The target is an HK97 gp10 family phage protein from the Bacillus cereus group: MASFKFNGNAVGKAIERASKEALEDVLNDLVKASSGAAPHDEGTLEKSWSKEISKDGEGFVGTVSYAVRGENGYNYAIKMHEQQYNLGEKSLAKGGGTGMSGANYQVGSHFLTRPLHGEEAAYQKYVAKQVAKVIE

The starting design is an 85-residue minibinder: DIHATIGPFGPEKMLERADKNTKEYKEVMKKVDSIKKLIEEYKKELEELKKKGASKEEIEEVESIISYLYYLLKVTMIRYLVNHA

Computed backbone of the complex, before any changes:
Amino acid sequence: MASFKFNGNAVGKAIERASKEALEDVLNDLVKASSGAAPHDEGTLEKSWSKEISKDGEGFVGTVSYAVRGENGYNYAIKMHEQQYNLGEKSLAKGGGTGMSGANYQVGSHFLTRPLHGEEAAYQKYVAKQVAKVIE
Amino acid sequence: DIHATIGPFGPEKMLERADKNTKEYKEVMKKVDSIKKLIEEYKKELEELKKKGASKEEIEEVESIISYLYYLLKVTMIRYLVNHA
Repeated sequence: MASFKFNGNAVGKAIERASKEALEDVLNDLVKASSGAAPHDEGTLEKSWSKEISKDGEGFVGTVSYAVRGENGYNYAIKMHEQQYNLGEKSLAKGGGTGMSGANYQVGSHFLTRPLHGEEAAYQKYVAKQVAKVIE
Repeated sequence: DIHATIGPFGPEKMLERADKNTKEYKEVMKKVDSIKKLIEEYKKELEELKKKGASKEEIEEVESIISYLYYLLKVTMIRYLVNHA
């Protein structure tokens, strides 16, 4: 008499790995788009990015951060992100940042949140497609 | 510091963020809920088998059914997300 045996552990590990790898690609794309959209100030702001992936239950969360401090410890990145101001020639010479969707995000304020919101649908679709590959 | 958080990503987490006002979402959630209910029922059977000292073969068969149901749950969610992400 045949008995039923099934071990889903390998497939579960593959799904987890694919999810994390897809998120890394998403974070790299967000850094590319946002650093390209960041105003140029000798390159300090657009180079100040960091990425982090952390686990949230069986899912993964990614974070992109920018941090630039002035001489007195003031968080200069917040000022550059939230304020509208006239761009200098070096900022205007930047072509902006292009996201996974193909959209271009012009140099200016809200350089992190504009690509984040603009690319959200493309990022979700990308992650779903990458994870689906392990069940095909 | 300014920061952007994206995710969480995982089949169940992504499904929680989907548009819940569609017929297709409601249908997939009926399947998901049914599978989750079966998993809980078999977990209870597994515990009863262990308490009464059931054979190794009986315990392993129920464990295999539970493992398959978790796999089916993930496949159900992923296939929905690919088609509706």

The site has two main parts. The binder's first strand pairs with the target strand running from F60 to Y66, while its third helix lies against the target's N-terminal loop and the helices bearing I15 and I135. All structures and binding effects here are computed, and none has been measured. Each candidate is compared with the template, the best design up to that point.

## Candidate 1: Y71F/V82A

When Y71F/V82A is applied, binding is predicted to strengthen. Both edits lie in the binder's third helix. F71 meets target F6 and V11 as tyrosine did, without bringing a hydroxyl to this nonpolar patch. V82 rested on target A128, whereas A82 only grazes A128, K129 and A132. Either edit could supply the gain, and both enter the template.

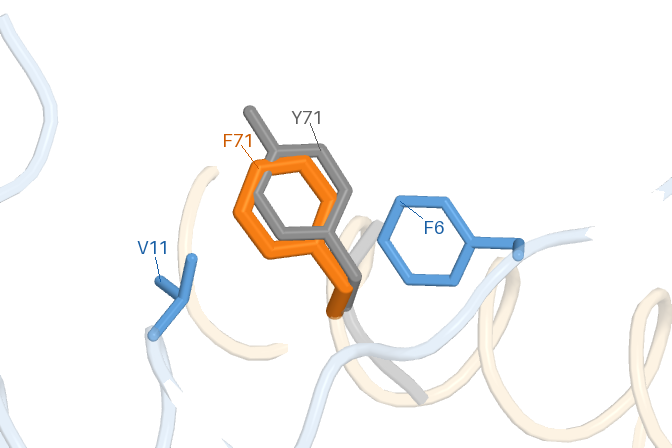
Y71F beside target F6 and V11, with the old side chain gray, the new one orange and target residues blue. These views use one predicted model apiece and draw its polar contacts as dashes; the text follows the consensus of the predictions, so the two can differ.

## Candidate 2: T5R

With T5R, the modelled interaction is essentially undisturbed. On the binder's strand, threonine brushed target V61, G62, T63 and L116. Arginine lies against V61 and forms a salt bridge with target D56, while binder P8 loses contact with V61. The charge pair brings no net benefit, perhaps because water competes for it. The template stands.

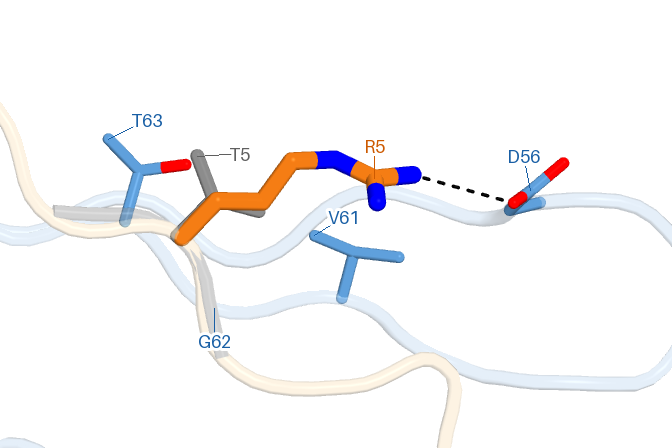
T5R with target D56, V61, G62 and T63.

## Candidate 3: E60D

E60D leaves the binder's predicted hold about as it was. In the third helix, E60 had no persistent partner, and the shorter aspartate only skims target K5. Keeping the charge at so peripheral a position seems to change little, and the edit is dropped.

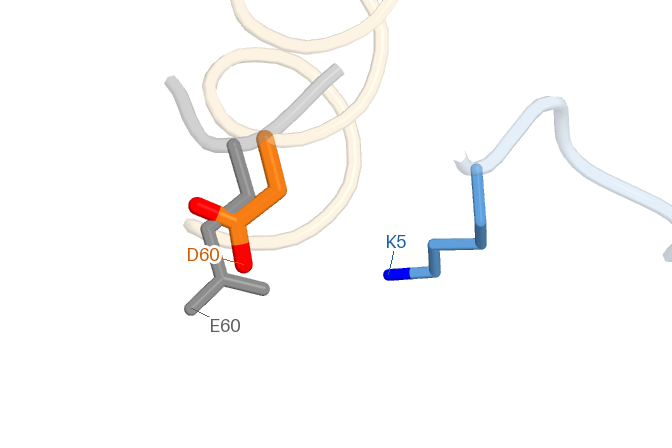
E60D near target K5.

## Candidate 4: R17H/E61I/L81F

As a variant of the template, R17H/E61I/L81F is predicted to be a far weaker binder. R17, in the first helix, hydrogen-bonded to target Q124, while E61 and L81, in the third, lightly touched target F4 and A128 respectively. The variant cannot be placed reliably on the target, so no new contacts explain the loss. All three edits are discarded.

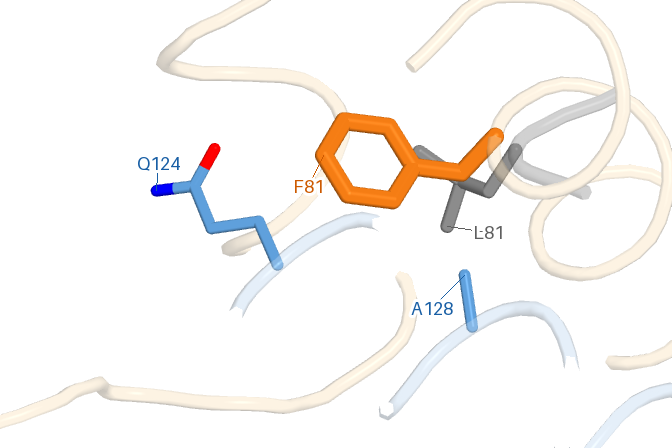
L81F with target Q124 and A128.

## Candidate 5: P8L

The binder bearing P8L falls far short of the template in predicted binding. P8 sits against target V61 in the loop after the binder's strand; with leucine, the binding arrangement becomes uncertain. Proline restricts the backbone and may preshape this loop, a job that leucine cannot do. P8 stays.

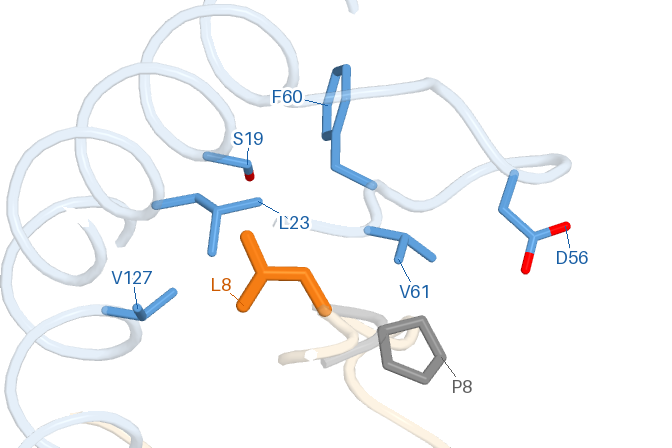
P8L amid target S19, L23, D56, F60, V61 and V127.

## Candidate 6: M14F/V75K

When M14F/V75K is applied, binding is expected to weaken. M14, in the first helix, fitted against target Q124, V127 and A128, but phenylalanine merely brushes V127. A rigid ring may follow this surface less well than flexible methionine. K75, in the third helix, keeps valine's contact with target I135 but brings a charge near it. Either edit could be costly, and neither is kept.

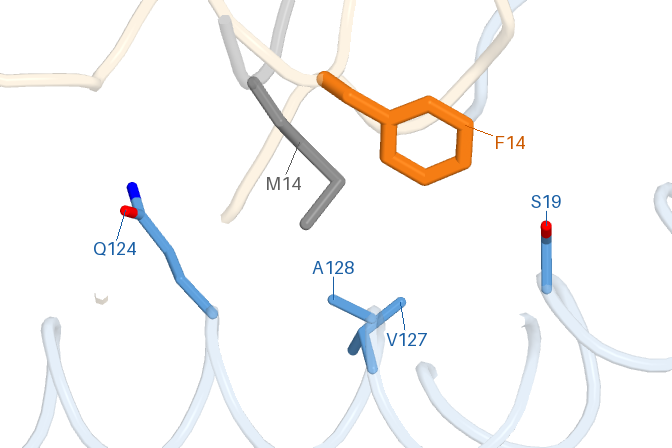
M14F with target S19, Q124, V127 and A128.

## Candidate 7: A4V/S67E/A85S

Due to A4V/S67E/A85S, the predicted interaction is reinforced. V4 keeps alanine's backbone hydrogen bond to target V64 and its contacts with L112 and L116, adding nonpolar bulk well suited to a strand. In the third helix, S67 only skirted target F6, N7 and G8; E67 lies against F6 and N7 and hydrogen-bonds to the G8 backbone. The terminal S85 meets target K125 as alanine did. The credit cannot be divided, and all three join the template.

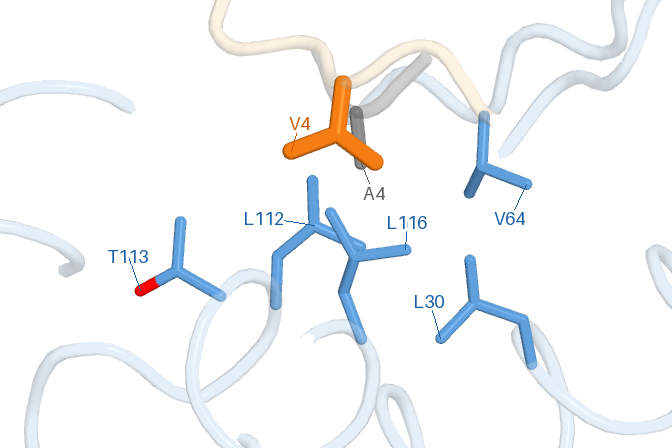
A4V among target L30, V64, L112, T113 and L116.

## Candidate 8: K13A/V75A/L81V

K13A/V75A/L81V leaves the modelled grip much as it was. In the first helix, K13 had no lasting partner, and alanine just reaches target E58. In the third, A75 retains little of valine's contact with target I135, while V81 sits more firmly than leucine on target Q124 and A128. Small gains and losses may cancel, and the template is unchanged.

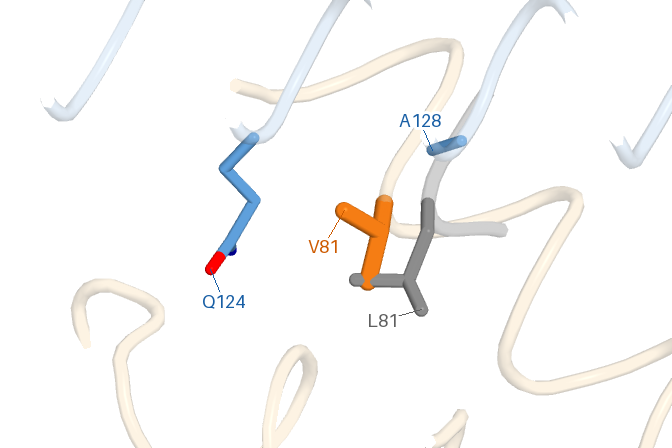
L81V beside target Q124 and A128.

## Candidate 9: S64N/S85A

S64N/S85A is predicted to be a weaker binder than the template. S64, in the third helix, nestled against target F4, K5 and F6 and hydrogen-bonded to the F6 backbone. Asparagine keeps only the F4 contact, while residue 85 still meets target K125. The contacts suggest that asparagine is too large for this close approach, although the edits are not separated. Both are dropped.

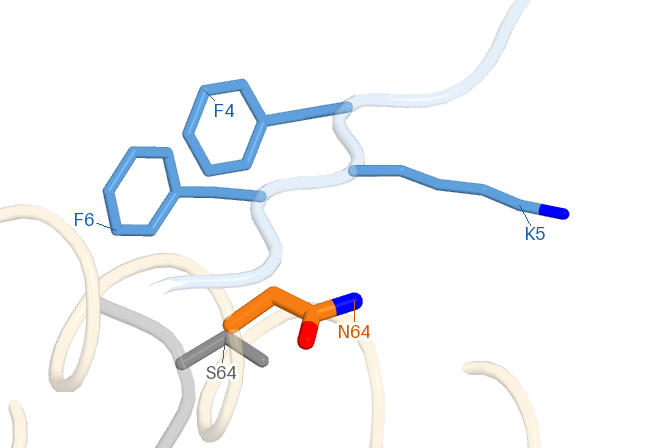
S64N against target F4, K5 and F6.

## Candidate 10: T5R/L81V

The binder bearing T5R/L81V underperforms the template in predicted binding. Arginine keeps threonine's contact with target V61, loses T63 and forms no salt bridge. V81 rests on target A128, where leucine grazed both Q124 and A128. Each edit has appeared in a neutral candidate, and these shifts do not clearly explain the decline. Neither is retained.

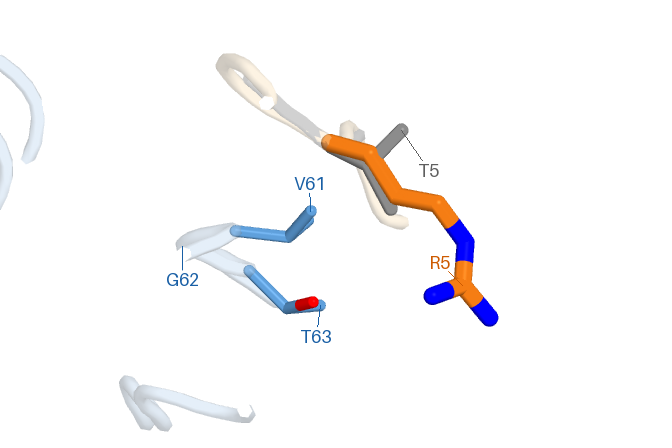
T5R alongside target V61, G62 and T63.

## Candidate 11: A18M

When A18M is applied, the computed binding strengthens. Alanine, in the loop after the first helix, made no regular contact, and methionine only just reaches target Q124. So faint a touch hardly explains the gain; the longer side chain might also steady the binder's own fold. M18 enters the template.

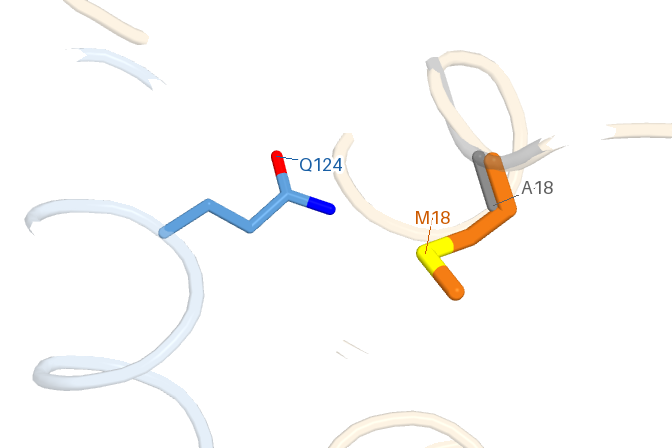
A18M near target Q124.

## Candidate 12: I6V

With I6V, the predicted interaction is largely undisturbed. Valine preserves the strand's backbone hydrogen bond to target G62 and the contact with L116. It gives up side-chain contact with target G62 and Y123 but meets L27, while binder F9 picks up Y123. This hydrophobic pocket appears to accept either branched residue. The template keeps I6.

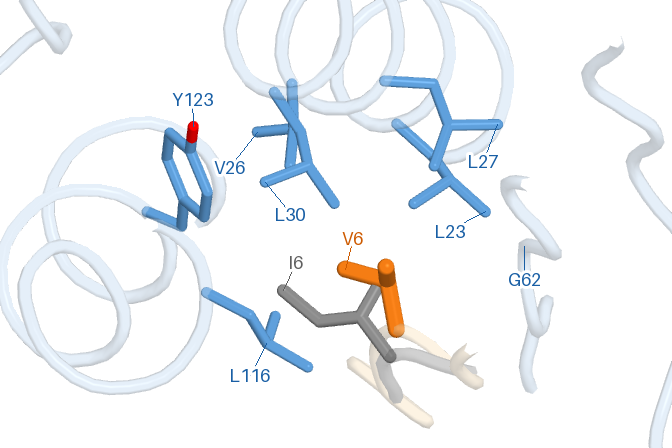
I6V among target L23, V26, L27, L30, G62, L116 and Y123.

## Candidate 13: T5R

T5R leaves the expected hold of the present template about the same. Arginine again keeps target V61 and loses T63, with no bridge to D56. Evidently that charge pair is not dependable, and T5 remains.

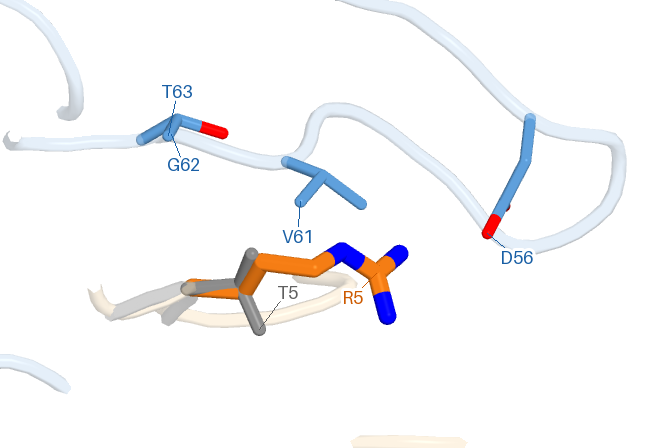
T5R with target D56, V61, G62 and T63.

## Candidate 14: G10N

As a variant of the template, G10N is a weaker binder in the prediction. Glycine, in the loop after the strand, skimmed target E58 and G59, whereas asparagine finds no stable partner. Neighbouring binder F9 loses its contact with target L23 and its backbone hydrogen bond to F60. The turn may need glycine's small size or backbone freedom, and G10 stays.

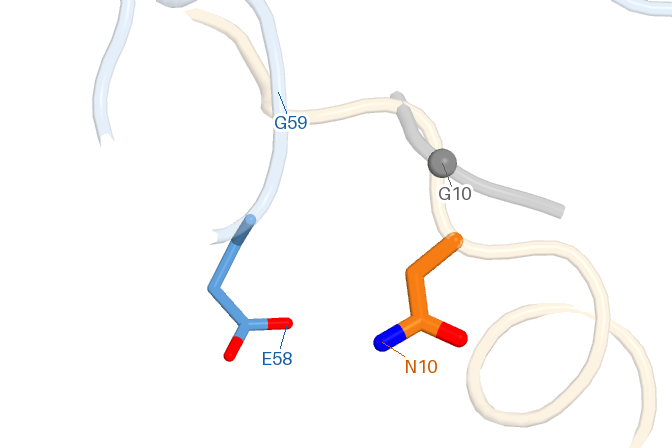
G10N near target E58 and G59.

## Candidate 15: Y68Q/L81A

The binder bearing Y68Q/L81A is predicted to perform far below the template. In the third helix, Y68 spanned target F4 and F6, but glutamine meets only F6. A81 loses leucine's light touch on target Q124, as binder M14 also parts from that residue. Lost aromatic packing is a plausible cause, though the smaller residue 81 may contribute. Both edits are dropped.

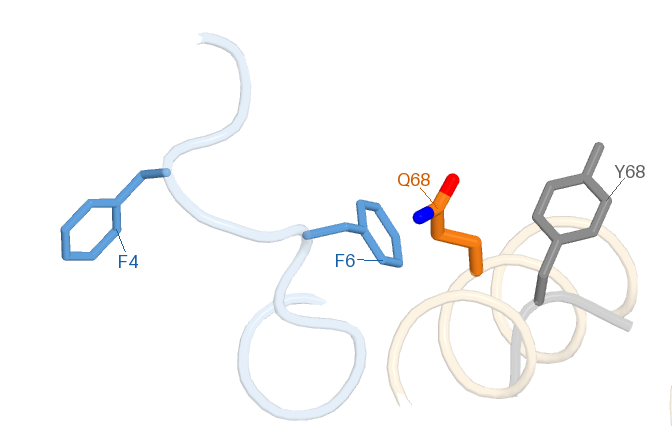
Y68Q facing target F4 and F6.

## Candidate 16: T5R/I6V

When T5R/I6V is applied, binding is expected to persist about unchanged. R5 keeps target V61 but not T63. V6 trades target Y123 for L27 and retains L116 and the backbone bond to G62. Binder F9 gains Y123 but loses its hydrogen bond to target F60. The strand seems to tolerate the edits together as it does singly, and neither is adopted.

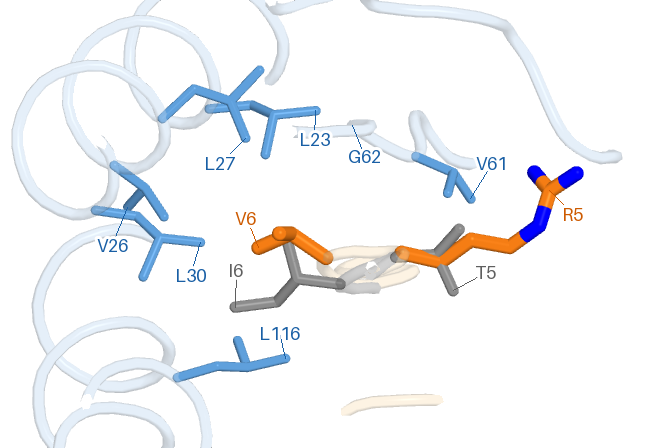
T5R/I6V with target L23, V26, L27, L30, V61, G62 and L116.

## The resulting design

The best design is candidate 11, which carries A4V/A18M/S67E/Y71F/V82A/A85S and is predicted to bind far better than the start, with a confidently modelled interface: DIHVTIGPFGPEKMLERMDKNTKEYKEVMKKVDSIKKLIEEYKKELEELKKKGASKEEIEEVESIIEYLYFLLKVTMIRYLANHS

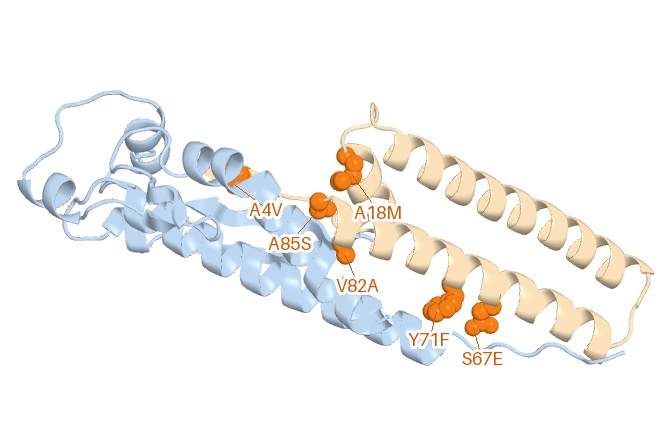
The final complex, with the target pale blue, the binder pale orange and side chains that differ from the start as orange spheres.

The predictions favor a binder strand whose residues 2, 4 and 6 pair with the backbone of target Y66, V64 and G62, with branched nonpolar side chains at 4 and 6 facing target L116. After it, they favor P8 and G10 around F9, then methionine at 14 and 18 near target Q124.

Along the binder's third helix, the favored pattern is a small hydrogen-bonding serine at 64, glutamate at 67, and aromatic rings at 68 and 71 against target F4, F6 and V11. Nonpolar V75 and I78 cover target I135. Most of these helix preferences rest on combined edits or on contacts alone.

The clearest changes to avoid are leucine at binder position 8 and asparagine at 10. More tentatively, the predictions disfavor a ring at 14, a larger residue at 64 and loss of the ring at 68, while arginine at 5 offers no advantage.